Researcher: The target is a 4Fe-4S ferredoxin-type domain-containing protein from Betaproteobacteria: MKTSRQVPNPVIDTARCTGCGWCVPTCHLHLLSLERQGWEKFSVLSNADACTGCTKCAVRCPFGAITMQPSPD

The starting binder is an antibody Fv: VH: QVQLVESGPEMRKPGESLKISCKTSGYSFTSYFIAWVRQLPGKGLQWMGIIYPRNSITRYHPSVQGHVTMSTDSSLTTAYLQWSSLKASDTGIYYCARLDRGGDGLFIFDSWGQGTLVTVSS VL: DIQLTQSPDSLAVSLGERATINCKSSQSLYEYYYNKNYLAWYQHKSGQPPKLLFFWASTRASGVSDRFSGSGSGTDFTLTIDNLQAEDVALYYCQHSDFGNYNFGQGTKLEIK

In silico complex, binder last:
């Protein structure tokens, strides 16, 4: 990491997310997991600072539930 | 006991509309996808689409995109498959199935309806 | 887009013998993170709805006889039926799930010789 440029991070739209889990193995840094909220599961990003902004999770979501957005950090 | 019960056989002419149903019971309707899978004469099983009842998100097989519409009514725990204009080539058996989301990206058709025979002929 | 090709298209096997059905995918179905192959097998008997036999290639579904076994990894998978019984006459399908695709193989018809 040579620059302080902010990379985009995945943002999960819980209205679209189905809890299918396809995004979890897509992230080779293991930053995505399924978290329970009541009776539902949603993908959640952890350790956002480690994200490289590779976009694979957003591309592979079959339901369009993940978008890449600029990190405020 | 998980159960999917489909509406009865249908006979139609080309150009007519049709809506068939799949009534579910024995599980939380909004926690599983419903899939529609068809078998055309002399062909194998073909997935047509899936719908997630909690938020109505759908995904269609390209061969039926724009030709059919899937919907659900959570108050009736019922899924629907609908044509606005049938073709003779739509003749076949239509299954609804529960699609387990798996959590690990696994999608399997773990419970099936009995099938609805749809016959479209002049 | 992943395609599944089954072989043979049909086979006839004597009662009590072993039937072997193969499924080949156009791309690997192995998922490294979970160490799982995303392939399922179904039985479709005449006049009945399809029935799930295996998922994750080799994990037996509830209520499936131990005469059946699923094996394979990557692109090559096998369904084996030992001690063939008359009730095993059916069409057999492999199926994958991958990024919103749920394609079936073309099917294999199993008959008693």
């Amino acid at each position: 990491m040579k620059t302080s440029r902010q990379v985009p991070n995945p943002v999960i739209d819980t209205a679209r997310c189905t809890g299918c889990g396809w995004c979890v193995p897509t992230c080779h840094l293991h930053l995505l997991s399924l978290e329970r909220q009541g009776w539902e599961k949603f993908s959640v990003l952890s350790n956002a600072d480690a994200c490289t902004g590779c976009t694979k999770c957003a591309v592979r979501c079959p339901f369009g539930a993940i978008t890449m957005q600029p990190s405020p950090d | 006991q998980v159960q999917l019960v489909e509406s009865g056989p249908e006979m139609r002419k080309p150009g007519e509309s049709l809506k068939i149903s799949c009534k579910t019971s024995g599980y939380s309707f909004t926690s599983y996808f419903i899939a529609w899978v068809r078998q055309l004469p002399g062909k194998g099983l073909q997935w047509m689409g899936i719908i997630y009842p909690r938020n109505s998100i759908t995904r269609y097989h390209p061969s039926v995109q724009g030709h059919v519409t899937m919907s659900t009514d959570s108050s009736l725990t019922t899924a629907y498959l609908q044509w606005s204009s049938l073709k003779a080539s739509d003749t076949g058996i239509y299954y609804c199935a529960r699609l387990d989301r798996g959590g690990d990206g696994l999608f399997i058709f773990d419970s099936w309806g009995q099938g609805t025979l749809v016959t479209v002929s002049s | 887009d992943i395609q599944l090709t089954q072989s043979p298209d049909s086979l006839a096997v004597s009662l009590g013998e072993r039937a072997t059905i193969n499924c080949k995918s156009s791309q690997s179905l192995y998922e490294y993170y979970y160490n799982k192959n995303y392939l399922a097998w179904y039985q479709h008997k005449s006049g009945q709805p399809p029935k799930l036999l295996f998922f994750w290639a080799s994990t037996r579904a509830s209520g499936v006889s131990d005469r059946f076994s699923g094996s394979g990894s990557g692109t090559d998978f096998t369904l084996t039926i030992d001690n063939l019984q008359a009730e095993d006459v059916a069409l057999y399908y492999c199926q994958h799930s991958d990024f919103g695709n749920y394609n079936f193989g073309q099917g294999t018809k199993l008959e008693i010789k």

Where do they meet?

Modeller: Mostly on target loops. The heavy chain covers Thr18, Cys20, Glu40 and Phe63, while the light chain reaches Trp22 and the helical Val24 and Pro25. Binder residues carry H: or L: and are numbered sequentially along each chain; target residues have no prefix. All structures and binding effects here are computed, not measured.

Researcher: Taking the best design so far as the parent each time, what do H:Asp104→Trp and L:Tyr34→His do?

Modeller: H:Asp104 grazes Cys20 and Gly21, and L:Tyr34 rests on Pro25. The design is predicted to bind more weakly. It has no reliable pose, so the cause is unclear.

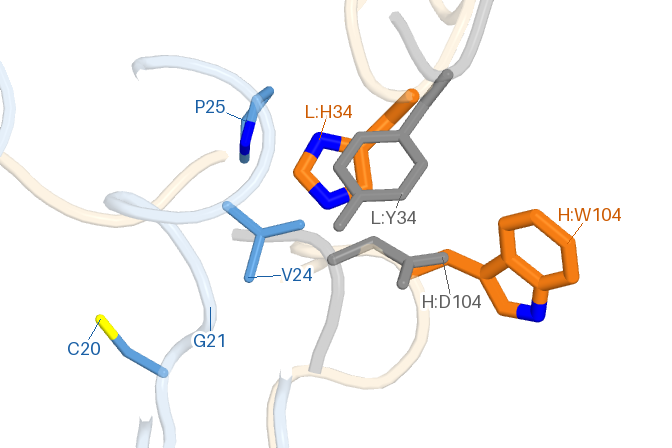
L:Tyr34→His and H:Asp104→Trp overlaid on the parent's pose, with old side chains gray, new ones orange, and target Cys20, Gly21, Val24 and Pro25 blue. These views use one predicted model apiece and draw its polar contacts as dashes; only those that persist from model to model count as bonds in the text.

Researcher: And H:Tyr52→Thr with L:Tyr34→Ile?

Modeller: These tyrosines lie against Thr18 and Pro25, respectively. Predicted binding weakens. The new geometry is uncertain, though smaller, branched side chains may cover less surface than the rings.

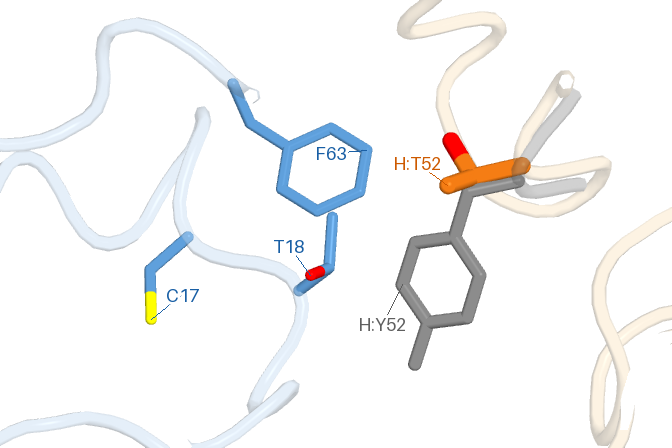
H:Tyr52→Thr beside Cys17, Thr18 and Phe63.

Researcher: What about H:Ile50→Arg and L:Tyr33→Asp?

Modeller: H:Ile50 meets Phe63, while L:Tyr33 spans Val24, Pro25 and His30. This design is expected to bind more weakly. Its placement is unresolved, but charges plausibly suit these largely nonpolar patches poorly.

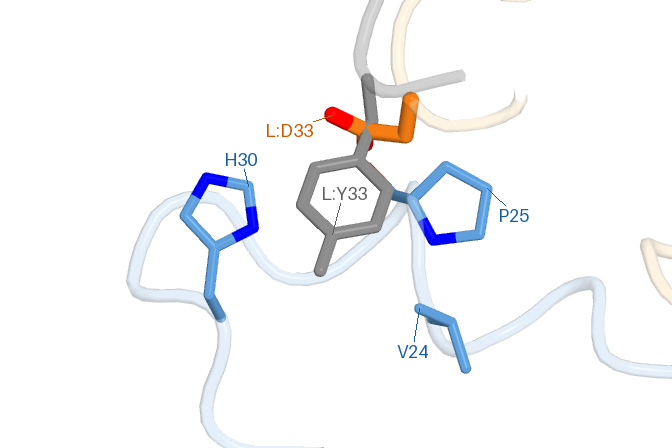
L:Tyr33→Asp with Val24, Pro25 and His30.

Researcher: How do H:Ile57→Tyr and L:Asp98→Tyr fare?

Modeller: H:Ile57 sits against Arg16 and Phe63, and L:Asp98 brushes Trp22. The prediction is weaker binding. Two added rings might crowd the site, but no dependable pose shows this.

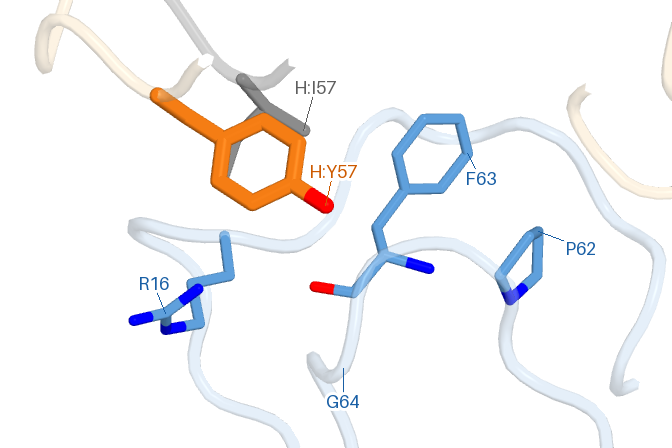
H:Ile57→Tyr near Arg16, Pro62 and Phe63.

Researcher: What about H:Ile57→Gln with H:Gly102→Glu?

Modeller: The isoleucine touches Arg16 and Phe63; the glycine has no lasting contact. This design is predicted to bind more tightly and becomes the parent. H:Gln57 lies against Thr18 and Phe63, while H:Glu102 finds no steady partner. H:Ile50 loses its Phe63 packing, and hydrogen bonds to the Thr18 and Cys20 backbones disappear. Flexible, polar glutamine may fit these loops better, but the contacts hardly explain the gain.

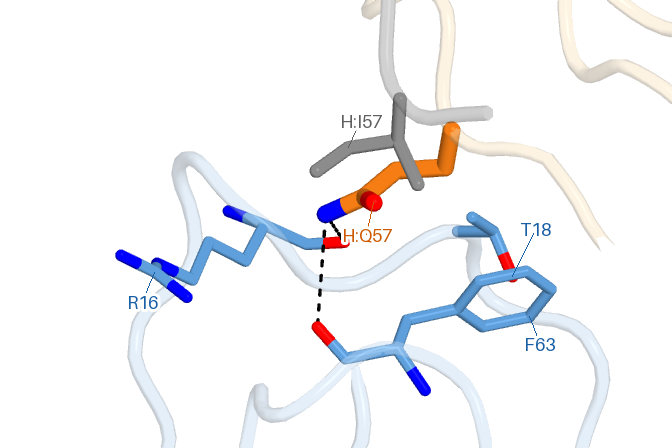
H:Ile57→Gln among Arg16, Thr18 and Phe63.

Researcher: And H:Ser28→Arg with H:Thr58→Leu?

Modeller: H:Ser28 has no regular partner, and H:Thr58 skims Phe63. Modelled binding tightens, so both substitutions carry forward. H:Arg28 reaches Trp39, while H:Leu58 still only skims Phe63. Arginine can lie favorably against an indole ring, which may extend the interface, though its contribution is not isolated.

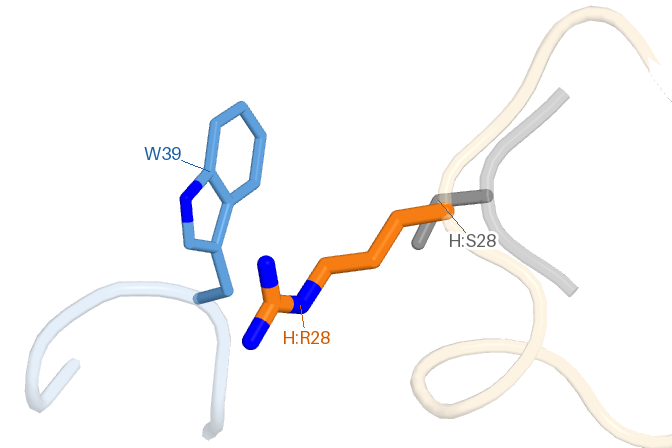
H:Ser28→Arg beside Trp39.

Researcher: What follows from H:Phe33→Tyr and H:Arg101→Thr?

Modeller: H:Phe33 covers Thr18, Cys20 and Phe63. H:Arg101 hydrogen-bonds to the Trp39 backbone and, through its own backbone, to Lys41. The design is predicted to bind more weakly. H:Tyr33 gains a hydrogen bond to Thr18 but leaves Cys20, whose backbone now bonds to H:Thr101. H:Gln57 loses a bond to the Phe63 backbone. The new contacts, including extra packing by H:Arg59 and L:Phe99, apparently fail to repay the losses.

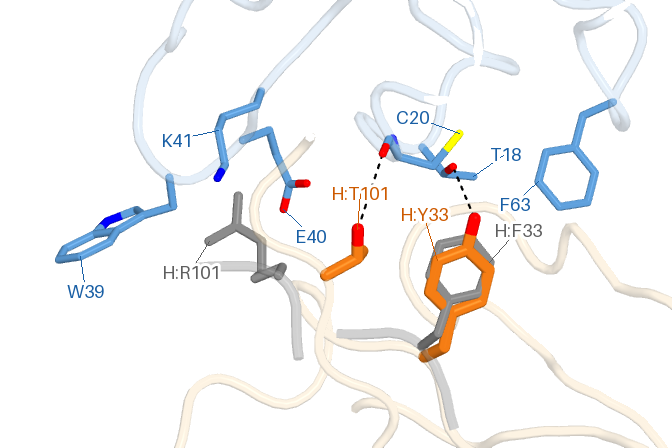
H:Phe33→Tyr and H:Arg101→Thr with Thr18, Cys20, Trp39, Lys41 and Phe63.

Researcher: How about H:Ser31→Lys and L:Tyr34→Pro?

Modeller: H:Ser31 hydrogen-bonds to Glu40, and L:Tyr34 contacts Pro25. Far weaker binding is predicted, without a trustworthy pose. Lysine may be too long for serine's place despite its complementary charge, and proline may distort the light-chain loop.

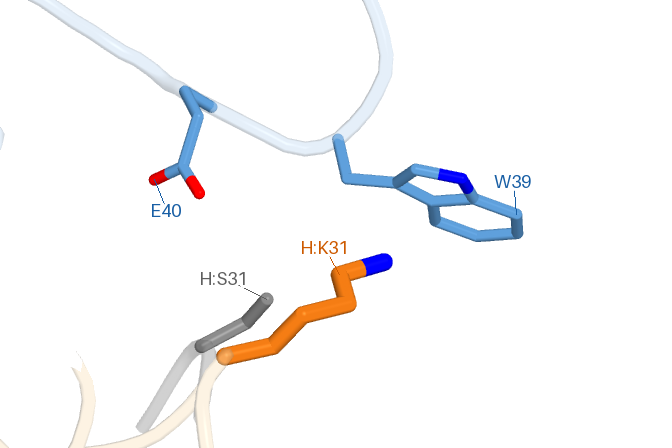
H:Ser31→Lys near Trp39 and Glu40.

Researcher: And H:Ile50→Phe with L:Ser97→Thr?

Modeller: The old residues make only glancing contact, with Phe63 and Trp22 respectively. This design is predicted to bind more tightly, and both substitutions stay. H:Phe50 remains marginal at Phe63, and L:Thr97 has no persistent target contact. Better packing within the antibody is possible, but the interface offers no clear explanation.

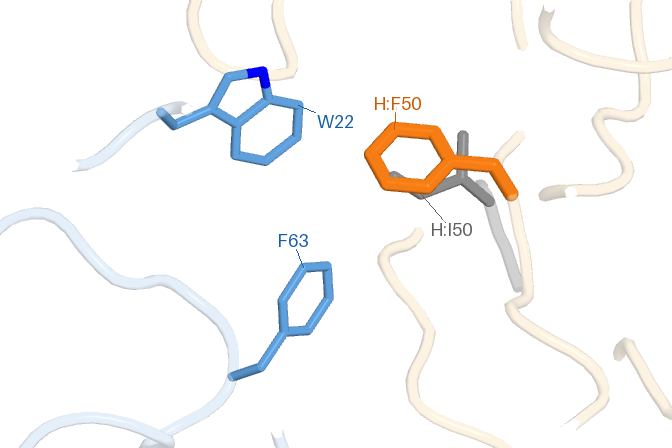
H:Ile50→Phe with Trp22 and Phe63.

Researcher: What do H:Arg101→Pro and L:Tyr34→Gln do?

Modeller: H:Arg101 lies against Lys41 despite their like charges, and L:Tyr34 against Pro25. Computed binding is much weaker. H:Pro101 meets Cys20, as does H:Phe33, but H:Arg101's Lys41 contact is gone. L:Gln34 scarcely reaches Val24 and Pro25, and neighboring L:Tyr33 loses both. Uncovering the helix may be costly, as may constraining the heavy-chain loop with proline.

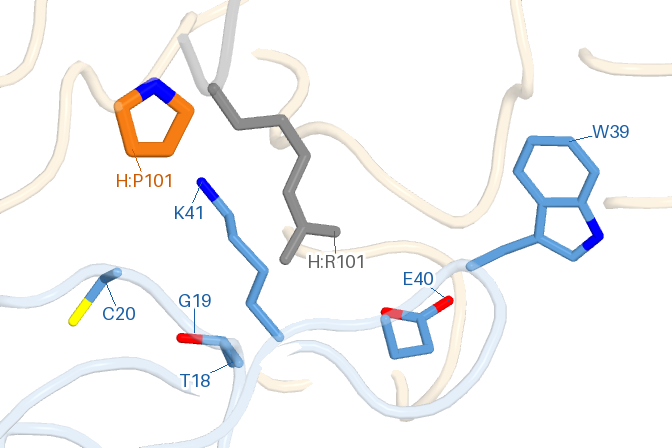
H:Arg101→Pro near Gly19, Cys20 and Lys41.

Researcher: What about H:Arg28→Ser and L:Glu31→Asp?

Modeller: H:Arg28 leans on Trp39, and L:Glu31 on Pro25. The design is predicted to bind far more weakly. H:Ser28 still touches Trp39, L:Asp31 loses Pro25, and H:Arg101's charge no longer sits close to Lys41. Both replacements are shorter, so reach may matter at either position.

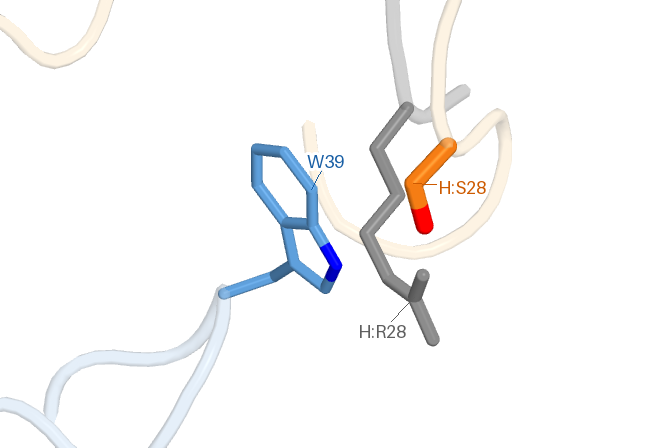
H:Arg28→Ser beside Trp39.

Researcher: And H:Phe33→Val with L:Gly100→Leu?

Modeller: H:Phe33 bridges Thr18 and Phe63, while L:Gly100 just reaches Trp22. Much weaker binding is expected, and no arrangement is convincing. Valine could leave a gap where the ring sits, or leucine could overfill glycine's space.

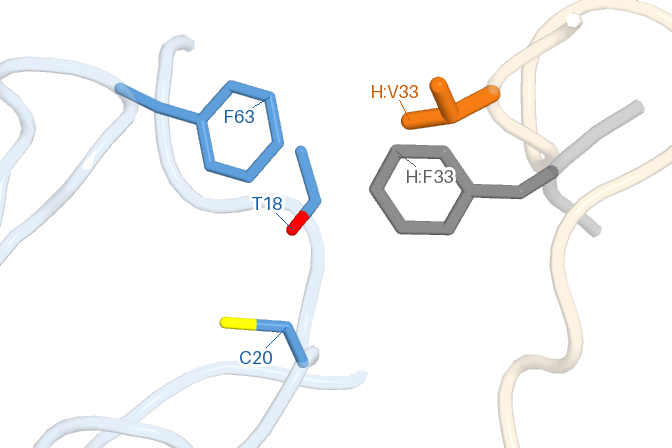
H:Phe33→Val among Thr18, Cys20 and Phe63.

Researcher: How do H:Glu102→Val and L:Tyr102→Arg fare?

Modeller: Neither old residue consistently touches the target. The design is predicted to bind more tightly and becomes the parent. The replacements also lack steady contacts, but H:Phe33 picks up Cys20. An indirect effect on loop shape or overall charge is plausible, with neither substitution separately tested.

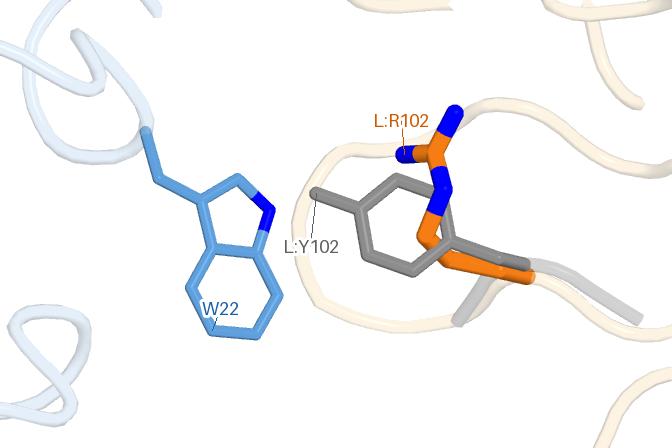
L:Tyr102→Arg with Trp22.

Researcher: What about H:Gln57→Ile and H:Arg101→Lys?

Modeller: In this parent, H:Gln57 hydrogen-bonds to the Arg16 and Phe63 backbones and also touches Thr18. H:Arg101 bonds to the Gly19 backbone, close to Lys41. Predicted binding is far weaker. H:Ile57 still contacts Arg16 and Phe63, but without hydrogen bonds, and H:Lys101 forms a salt bridge with Glu40 instead. H:Asn55 loses its Cys17 backbone bond, and H:Phe33 leaves Cys20. These losses seem to outweigh the salt bridge and new contacts around Pro62 and Phe63.

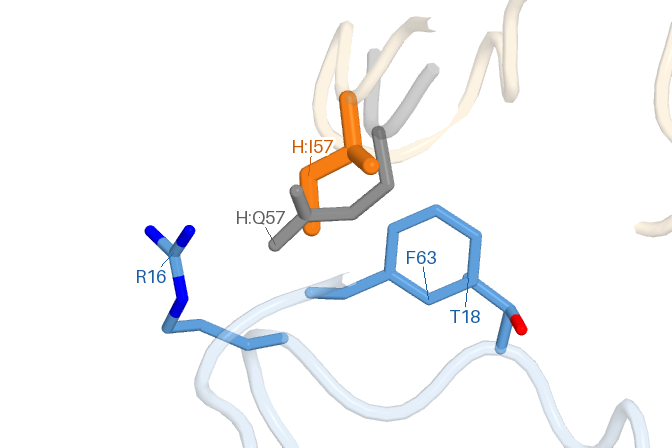
H:Gln57→Ile among Arg16, Thr18 and Phe63.

Researcher: And H:Phe50→Asp with L:Phe99→Trp?

Modeller: H:Phe50 grazes Phe63, while L:Phe99 nestles among Cys20, Trp22 and Phe63. The design is modelled to bind far more weakly. H:Asp50 has no stable contact, L:Trp99 retains only Trp22, and L:Asp98 loses its hydrogen bond to Trp22. Added charge, a larger ring or both may disrupt this aromatic cluster.

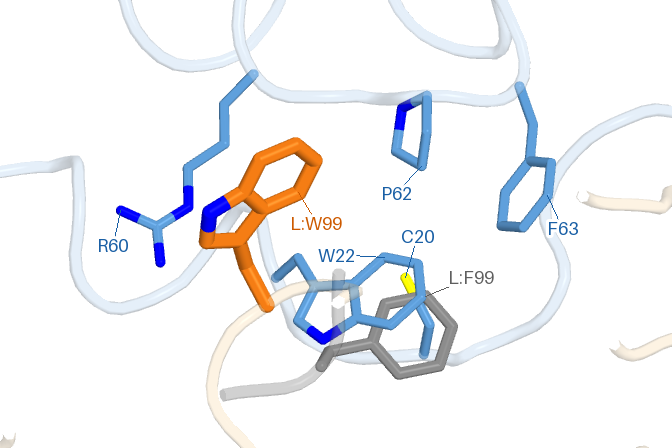
L:Phe99→Trp near Cys20, Trp22 and Phe63.

Researcher: What do H:Tyr52→Phe and H:Arg59→Leu do?

Modeller: H:Tyr52 touches Thr18 and hydrogen-bonds to Glu40; H:Arg59 rests on Trp22. Predicted binding is about unchanged, so the parent stays. H:Phe52 keeps Thr18 but loses Glu40, H:Leu59 meets Pro62, and H:Arg101 loses its Gly19 bond. The ring may matter more than its hydroxyl, unless leucine compensates.

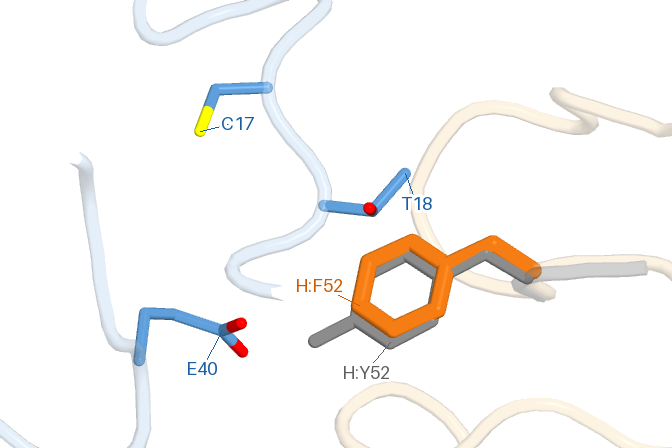
H:Tyr52→Phe beside Cys17, Thr18 and Glu40.

Researcher: How about H:Phe107→Val and L:Tyr38→Trp?

Modeller: H:Phe107 covers Cys20, and L:Tyr38 lightly touches Pro25. The pair is predicted to weaken binding. Neither replacement holds a target contact, although H:Arg59 gains Pro62. Valine is probably too short to cover the cysteine, and tryptophan may also contribute to the loss.

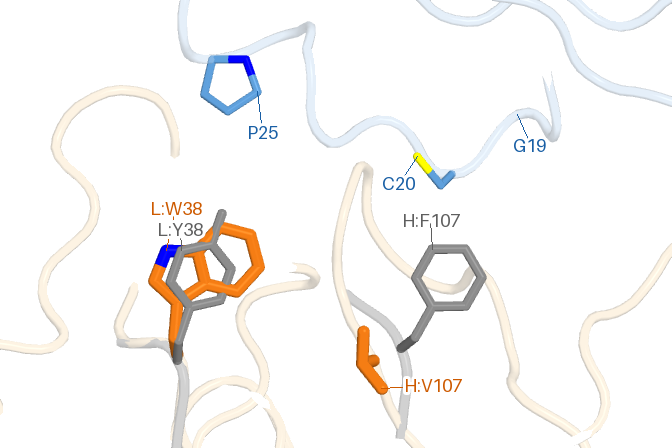
H:Phe107→Val and L:Tyr38→Trp with Gly19, Cys20 and Pro25.

Researcher: And H:Ser31→Thr with H:Arg101→Tyr?

Modeller: H:Ser31 hydrogen-bonds to Glu40, and H:Arg101, near Lys41, to the Gly19 backbone. This design is predicted to bind far more weakly. Both bonds give way to packing, H:Thr31 against Trp39 and Glu40, and H:Tyr101 against Leu34 and Lys41. H:Gln57 also loses its Arg16 bond, and L:Tyr33 leaves Pro25. Added bulk seems a poor substitute for the polar network.

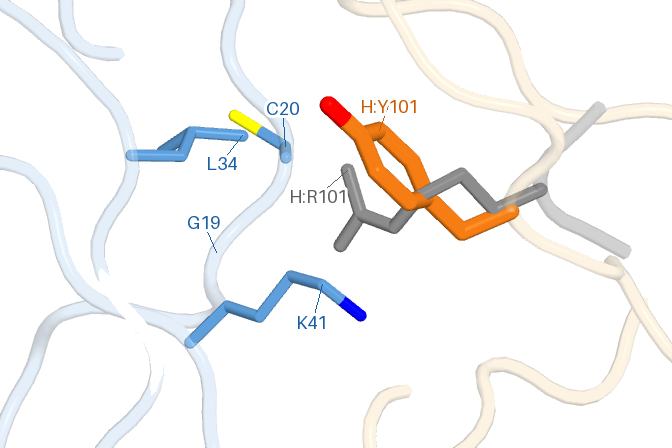
H:Arg101→Tyr near Gly19, Cys20, Leu34 and Lys41.

Researcher: Which design is best overall?

Modeller: The one carrying H:Ser28→Arg, H:Ile50→Phe, H:Ile57→Gln, H:Thr58→Leu, H:Gly102→Val, L:Ser97→Thr and L:Tyr102→Arg. It is predicted to bind far more tightly than the start, with a confidently modelled interface: VH: QVQLVESGPEMRKPGESLKISCKTSGYRFTSYFIAWVRQLPGKGLQWMGFIYPRNSQLRYHPSVQGHVTMSTDSSLTTAYLQWSSLKASDTGIYYCARLDRVGDGLFIFDSWGQGTLVTVSS VL: DIQLTQSPDSLAVSLGERATINCKSSQSLYEYYYNKNYLAWYQHKSGQPPKLLFFWASTRASGVSDRFSGSGSGTDFTLTIDNLQAEDVALYYCQHTDFGNRNFGQGTKLEIK

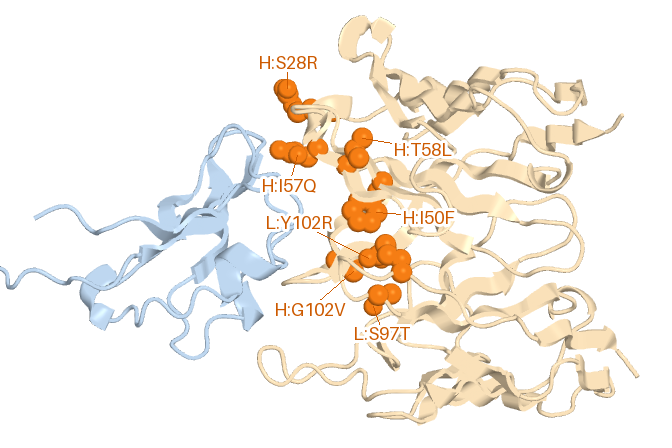
The final complex, with the target pale blue, the binder pale orange and side chains differing from the start as orange spheres.

Researcher: What does this target want from a binder?

Modeller: The predictions favor an aromatic center: H:Phe33, H:Phe107 and L:Phe99 over Thr18, Cys20, Trp22 and Phe63, with a ring at H:52. They also favor polar side chains that reach exposed loop backbone, namely H:Arg54, H:Asn55, H:Gln57 and H:Arg101. At the edges, H:Ser31 and H:Arg54 engage Glu40, H:Arg28 meets Trp39, L:Asp98 bonds to Trp22, and L:Glu31, L:Tyr33 and L:Tyr34 surround Pro25.

They disfavor shrinking the central rings, enlarging L:Phe99, putting charge at H:50 or L:33, and replacing H:Ser31, H:Arg101 or L:Tyr34. Because the substitutions come in pairs, each single-position preference remains an inference.